The target, a NUDIX hydrolase from Clostridia: MHETLRKDQLYVTVDILILTEKSGGLKLLLSQRPLPPAQGKWALPGRFVAQEESAEETVRELLAEMLPVRQYYSEQLYTFTQPGRDPRGRVLSVAYLVIVPWQRLQPALEQEGVTLKCFSVSTGESGFALTSPEGVPLSMEELAFDHFAIIRTGVARLQGKIDYTDIGFQFLNTPAAFPLSELQRVFEAVLGKAQDASNFRRFVRGRYEDSGKIAPAEVAPPRGKGRPATLYRWQNERRDRS

The starting design, a 69-residue minibinder: MDRVAEIFALENEFMKLLYKARKYGYKPLNLDGTLKPDGLGLYKSNPKFAYYAKRLEKALKKFQKFIKE

Computed backbone of the complex, before any changes:
């Protein structure tokens, strides 16, 4: 076999779509590229996969370096292979979907020197859009490479599976004791539309409670005036994902 | 090492330094993404700030020289 088969080498990067839910809104993290190509444009956190590392190891190391969180959910999203997507060479991106509950993410983002910014995601009738924390729309041209397509793919993946899987529970701040209103905010954030509380409760019972995926928590709700919300526990054992 | 692999290696090293610098409150970049000289007034009181500033500048110059070739 001639070595000529290696002249057109493929390079692999990871790109990480880090998602959270805050107050019924879906959020993602971007930072500006400090180096060419696409210097100054907003990008997903990413890294070249070195010859001695797996994509999973590369994601783990990048997250540990840029964001002081110990626990998160991670899954491979898709491999982006369009020729020309990276001007540096023939580069494939193994993109990852990462979910961090807001209570864990917020203190990390407030640390000195962190360059990640939290953008709002909308998927309304006017189409897919990203908005800065200051309310300024982010255009597709302000994103590096094909990262706009990666983000759209990740959001579409969530929308397509949230009703049929446990992935919505990965956004919960306290899966051992959560009110249904928090889960409803997650569904509304991902689906981009408001939901009726009674219909949502009925859906949750049919989809999750009757099958034993959630149950009322054994911890009593806090006492106070009015009727406190019932807390639930996610019964599915969580894999250690640090 | 081929050119593409070297560009990625230089970028990886720069980004690792950048993320480590956050630990000490060093904000090495201007809004346009360029590297600030010596940072924002912590240079004299924090030797690690000076350390990261010098290494980031060196890494940036090496990267810039390489991509011009």
């Amino acid at each position: 076999m001639h070595e000529t088969l290696r002249k057109d080498q493929l390079y692999v990067t990871v790109d990480i779509l880090i998602l959270t839910e805050k107050s019924g809104g879906l959020k993602l993290l971007l930072s500006q590229r400090p180096l060419p190509p696409a210097q100054g444009k907003w990008a997903l956190p990413g890294r070249f996969v070195a010859q001695e590392e797996s994509a999973e190891e590369t994601v783990r190391e990048l997250l540990a370096e840029m964001l002081p969180v110990r626990q998160y959910y991670s899954e491979q999203l898709y491999t982006f292979t369009q020729p020309g997507r990276d001007p540096r060479g023939r580069v494939l991106s193994v993109a990852y979907l990462v979910i961090v509950p807001w209570q864990r993410l917020q203190p990390a983002l407030e640390q000195e020197g962190v360059t990640l910014k939290c953008f709002s995601v909308s998927t309304g009738e006017s189409g897919f859009a990203l908005t800065s924390p200051e309310g300024v729309p982010l255009s597709m041209e302000e994103l590096a490479f094909d990262h706009f397509a990666i983000i759209r793919t990740g959001v579409a993946r969530l929308q397509g599976k949230i009703d049929y899987t446990d992935i919505g529970f990965q956004f919960l701040n306290t899966p051992a004791a959560f009110p249904l209103s928090e889960l409803q905010r997650v569904f509304e954030a991902v689906l981009g539309k408001a939901q009726d509380a009674s219909n949502f409760r009925r859906f949750v019972r049919g989809r999750y409670e009757d099958s034993g995926k959630i149950a009322p928590a054994e911890v009593a709700p806090p006492r106070g005036k009015g009727r406190p919300a019932t807390l639930y526990r996610w019964q599915n054992e969580r894999r250690d994902r640090s | 090492m081929d050119r593409v692999a070297e560009i990625f290696a230089l970028e990886n090293e720069f980004m690792k330094l950048l993320y480590k610098a956050r630990k000490y409150g060093y904000k090495p970049l201007n809004l346009d993404g360029t590297l600030k000289p010596d940072g924002l007034g912590l240079y004299k009181s924090n030797p690690k700030f000076a350390y990261y500033a010098k290494r980031l500048e060196k890494a940036l110059k090496k990267f810039q020289k390489f991509i011009k070739e």

The site combined a hydrophobic target loop (P34, L35, P36), a patch of strand residues (Y11, F48, V91) and several arginines (R33, R47, R88), along with E65, M66 and a loop around G113. The binder met it mainly through helix 1, with helix 3 reaching the hydrophobic loop.

All structures and binding changes were computed predictions, and none was checked by experiment. Each variant was built from and compared with the reference, the best design up to that point.

## Variant 1: N12L, G25E

N12L with G25E was expected to reduce affinity. In helix 1, leucine settled against target R47 without offering it a polar partner, while E25 brought a negative charge close to target E112. Either mismatch could have been responsible.

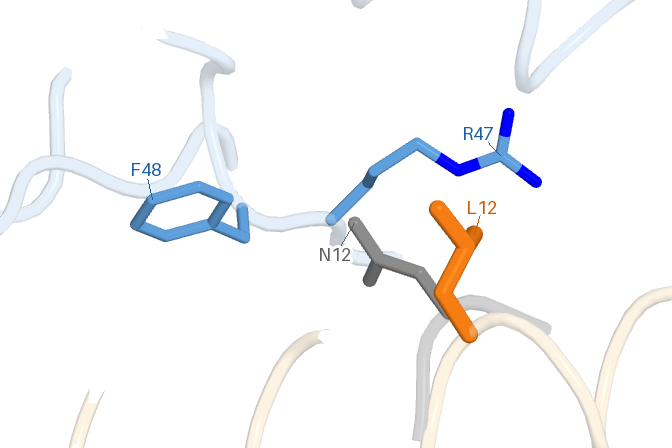
N12L near target R47 and F48, with the old side chain gray, the new one orange and target residues blue. Only one of the repeated predictions is pictured each time, with dashes for its possible hydrogen bonds; the description keeps to bonds found in a majority of the models.

## Variant 2: N12D, E69A

N12D with E69A was expected to enhance affinity, and this became the reference. Where asparagine had only grazed target R47, aspartate formed a salt bridge. Binder position 69 had no lasting contact before or after, so the new charge pair was the likelier cause, though it was not tested alone.

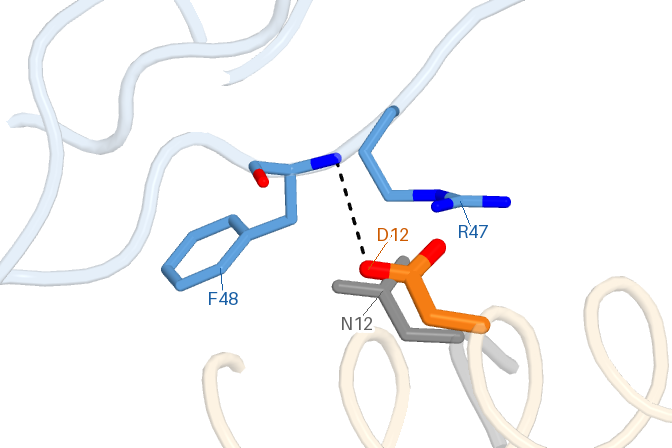
N12D beside target R47 and F48.

## Variant 3: K16A, L31F

The predicted effect of K16A and L31F was negative. Alanine removed a positive charge near target R47 but also gave up the lysine's packing there, which may have mattered more. In the binder's loop, F31 merely brushed target Q32, as leucine had.

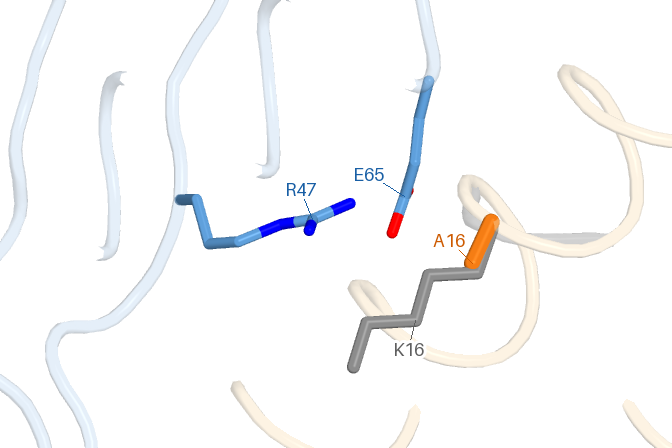
K16A with target R47 and E65.

## Variant 4: I67E, K68A

With I67E and K68A in helix 3, the design was expected to be a weaker binder. Glutamate leaned on target P36, plausibly a poor setting for a charge, and position 68 stayed off the interface. Binder K27 also lost its packing against target E112 and G113.

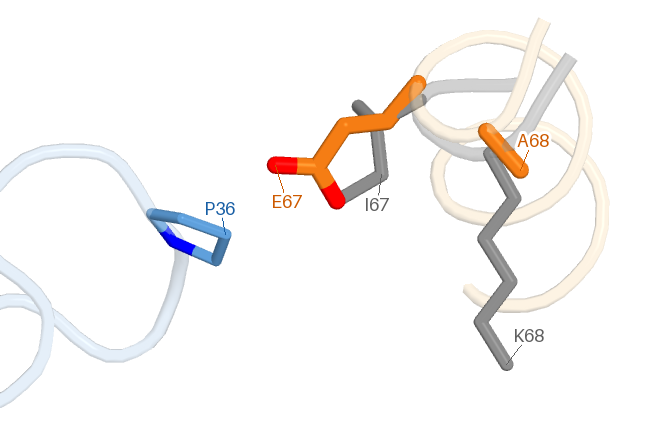
I67E and K68A with target P36.

## Variant 5: Y26G, D38S

Y26G and D38S had a positive predicted effect and were carried forward. Neither G26, in a loop, nor S38, in helix 2, held a target contact, and binder K27 lost its salt bridge to target E112, so local contacts did not explain the gain.

The fit may have shifted: in this new reference, binder L31 lay against target Q32, R33 and P34, while binder D12 no longer bridged to target R47.

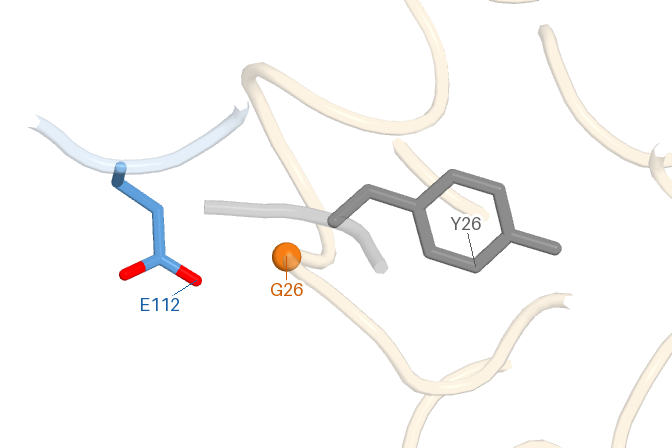
Y26G with target E112.

## Variant 6: L31E, F63K

L31E with F63K was expected to reduce affinity sharply. E31 lost the leucine's hold on target Q32, R33 and P34. K63 still touched target L35 and hydrogen-bonded to the P36 backbone, but gave up packing on that proline. Charged side chains seemed poorly suited to this largely nonpolar surface.

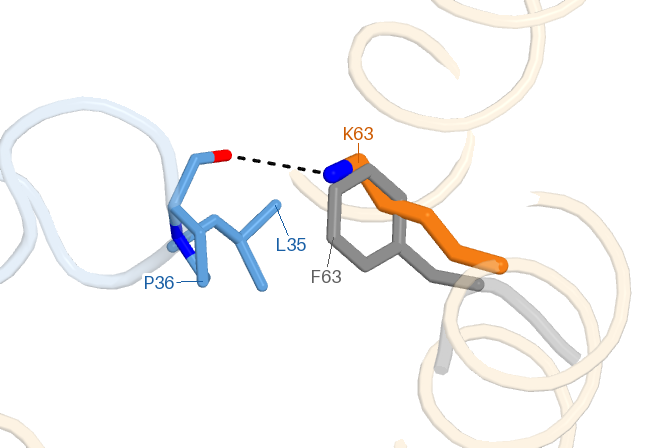
F63K beside target L35 and P36.

## Variant 7: L18F, L31H

L18F and L31H gave what was expected to be a much weaker binder. Both leucines had rested on target P34. F18 met target T115 instead, and H31 made no stable contact, suggesting that uncovering the proline was costly.

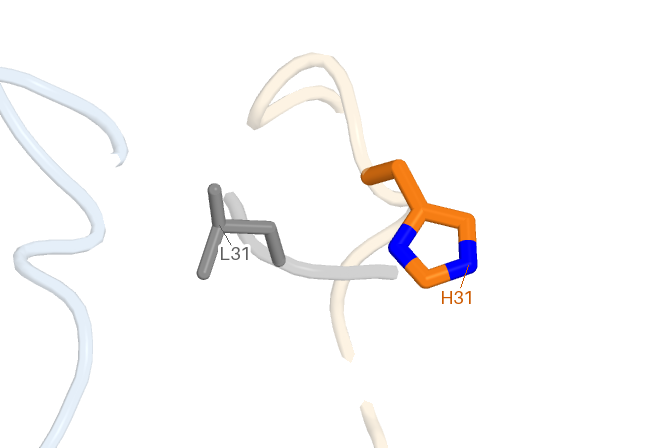
L31H, with the old binder overlaid on the new pose and no target residue near enough to draw.

## Variant 8: F8M, R22Y

For F8M with R22Y, the predicted effect was negative. F8 had nestled among target T13, F48, R88 and V91, whereas methionine reached only Y11 and F48, perhaps filling the space less well than a ring. Binder Y22 kept the arginine's contacts with target G113 and T115.

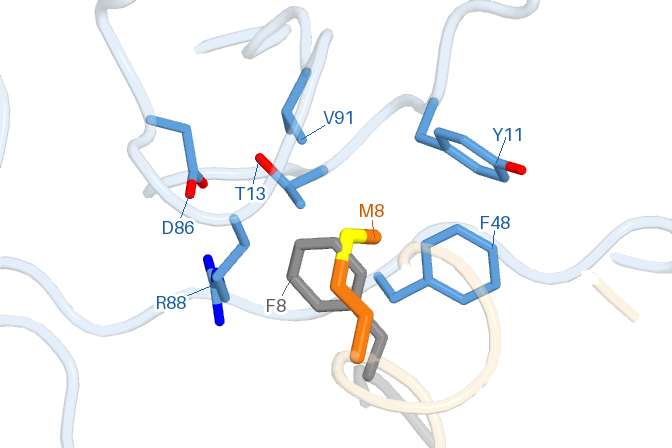
F8M among target Y11, T13, F48, R88 and V91.

## Variant 9: A5M, F8W

A5M with F8W was expected to reduce affinity greatly. M5 gained packing on target Y11 and F48, but W8 lost target T13 and V91. The extra bulk may have displaced helix 1, and new salt bridges from binder D12 and K16 did not compensate.

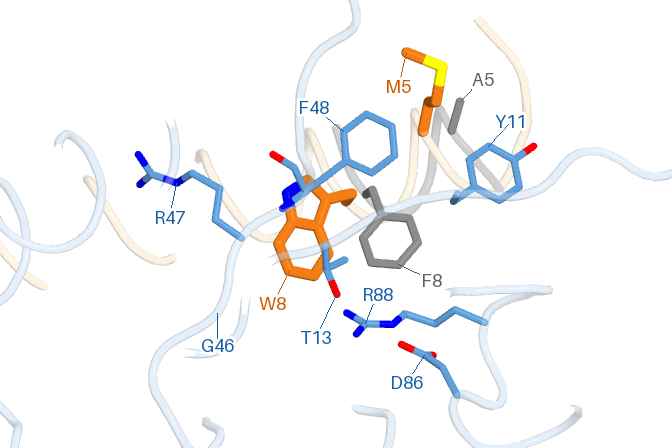
F8W and A5M with target Y11, T13, F48 and R88.

## Variant 10: D2Q, K27N

The D2Q, K27N variant was expected to be a weaker binder. Near the binder's N-terminus, glutamine stayed against target Y11 but lacked the aspartate's hydrogen bond, a plausible source of the decline. N27 gave up only a glancing contact with target E112.

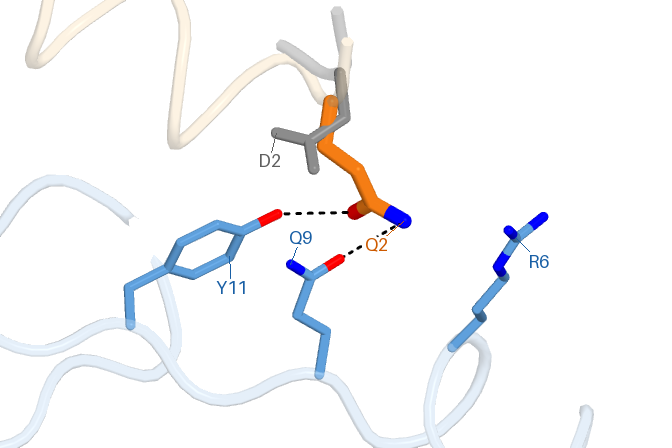
D2Q near target R6, Q9 and Y11.

## Variant 11: E11R, F63M

E11R with F63M had a strongly negative predicted effect. The complex could not be modelled reliably, leaving the new contacts unknown. Binder E11 had formed salt bridges with target R33 and R88, so reversing its charge probably caused repulsion, though losing the F63 ring may have contributed.

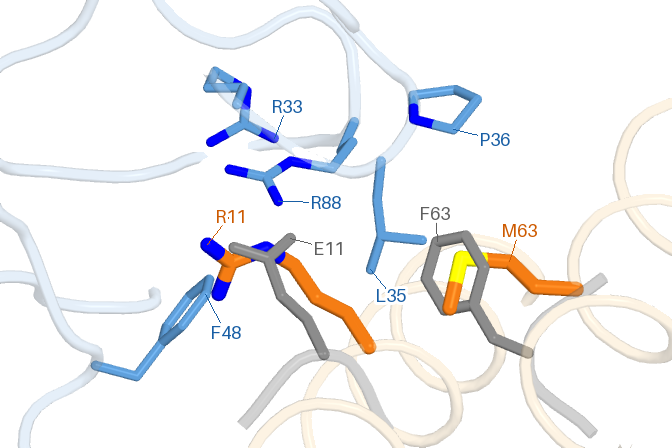
E11R and F63M with target R33, L35, P36 and R88.

## Variant 12: Y19H, L31I

Together, Y19H and L31I were expected to reduce affinity. Histidine preserved the tyrosine's contacts with target E65 and M66. Isoleucine left target Q32, R33 and P34 and only skimmed V114, hinting that shape mattered at binder position 31 as well as hydrophobicity.

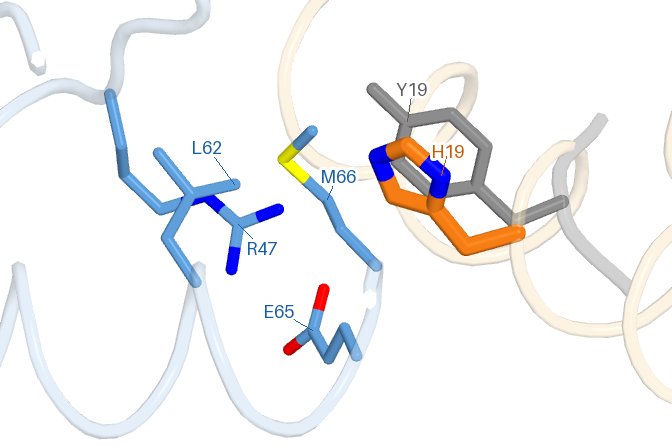
Y19H with target R47, L62, E65 and M66.

## Variant 13: K23M, F63K

The predicted effect of K23M with F63K was negative. Binder position 23 remained peripheral, while K63 again lost the ring's packing on target P36. The disturbance appeared to spread: binder V4 and I7 came away from target R88, and binder E11 lost its bridge to target R33.

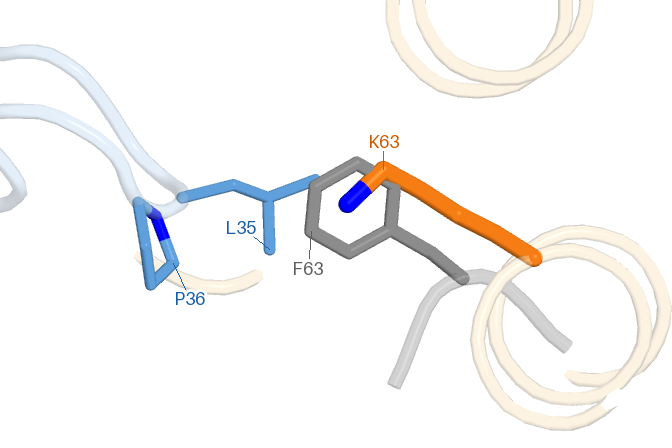
F63K with target L35 and P36.

## Variant 14: I7Y, K23N

I7Y and K23N were expected to make a weaker binder. Tyrosine kept the isoleucine's contact with target R88, added target P36 and P37, and hydrogen-bonded to the P36 backbone. Binder N23 stayed at the margin. These contacts did not account for the decline.

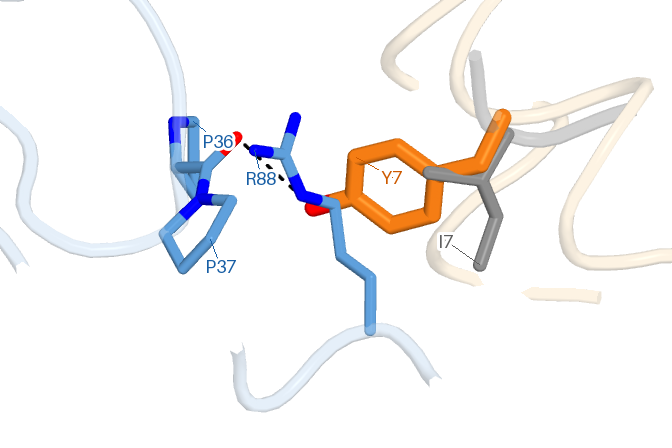
I7Y beside target P36, P37 and R88.

## Variant 15: F8H, F14W

A large drop in affinity was expected from F8H with F14W. No dependable binding geometry emerged. Histidine may have been too polar for the patch around target F48 and V91, or tryptophan too large where binder F14 had met target P34 and L35.

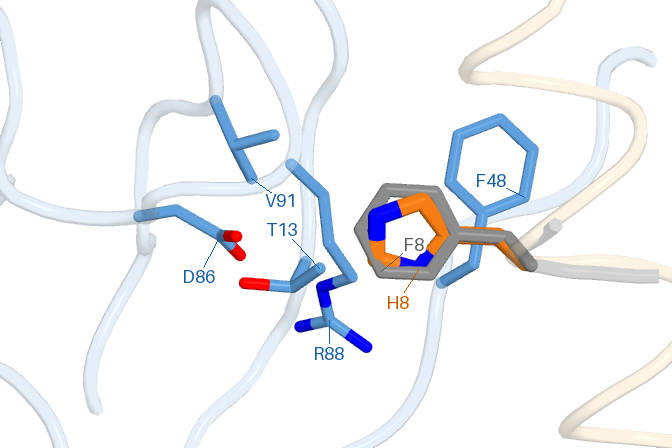
F8H among target T13, F48, R88 and V91.

## Variant 16: D2L, R22Y

D2L with R22Y was expected to reduce affinity. Leucine lost the hydrogen bond and most of the contact with target Y11, while binder Y22 retained target G113 and T115. This echoed D2Q, but R22Y had also appeared in an unfavorable pair, so the cause stayed unresolved.

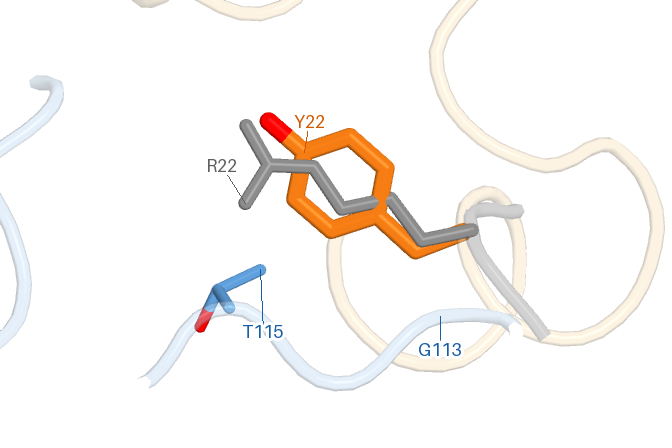
R22Y beside target G113 and T115.

## Variant 17: V4L, G25Y

V4L and G25Y had a negative predicted effect. Leucine kept target Y11 and R88 and added G89, but binder I7 lost its contact with target R88, possibly through crowding. Binder Y25, like the glycine before it, found no lasting partner.

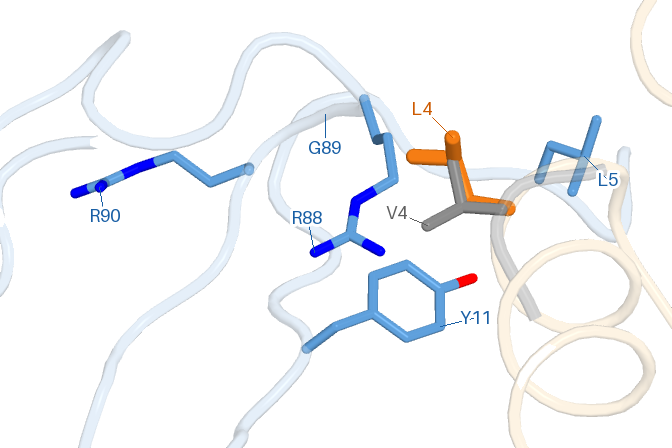
V4L with target Y11, R88 and G89.

## Variant 18: A5M, F63W

With A5M and F63W, the design was expected to be a far weaker binder. M5 pressed on target Y11, and W63 kept target L35 and P36. However, binder E11 lost its bridge to target R33 and its packing on L35, so the larger side chains may have pushed it out of position.

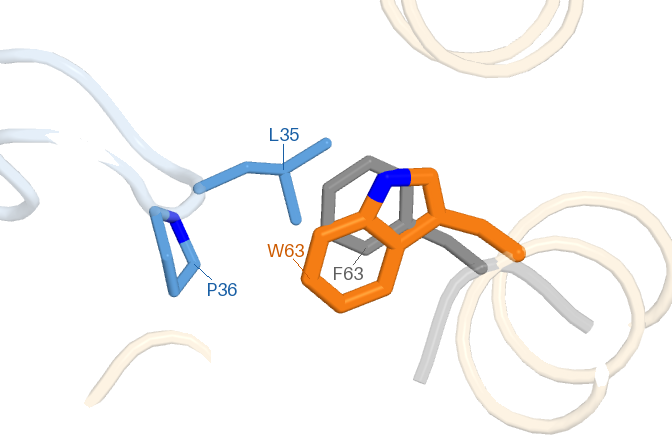
F63W beside target L35 and P36.

## The resulting design

The best design was variant 5: MDRVAEIFALEDEFMKLLYKARKYGGKPLNLDGTLKPSGLGLYKSNPKFAYYAKRLEKALKKFQKFIKA

It carried N12D, Y26G, D38S and E69A and was expected to be a much stronger binder than the start. Its interface was modelled with moderate confidence.

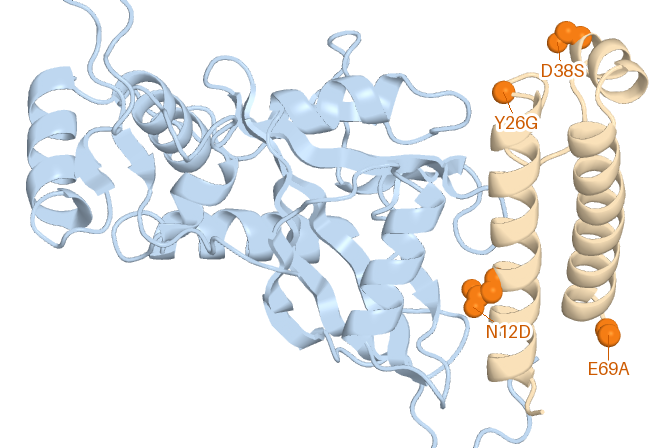
The final complex, with the target pale blue, the binder pale orange and side chains that differ from the start as orange spheres.

## What this target wants

Because mutations came in pairs, preferences at single positions remained inferences. The predictions favored an interface centered on binder helix 1, with phenylalanine at position 8 against target F48 and V91, and glutamate at 11 between target R33 and R88. They also favored hydrophobic cover for the target's P34 to P36 loop, supplied by binder F14, M15, L18, L31 and F63.

Around that core, the preferred binder had D2 hydrogen-bonding to target Y11, compact V4 and I7 beside target R88, and K16 and Y19 against target E65. Aspartate at binder position 12 looked preferable to leucine, although its salt bridge did not persist in the final model.

The predictions argued against a positive charge at binder position 11, charged or polar residues facing the hydrophobic loop, and extra bulk at positions 5, 8 and 63. Larger side chains often found new contacts, but preserving the existing fit fared better.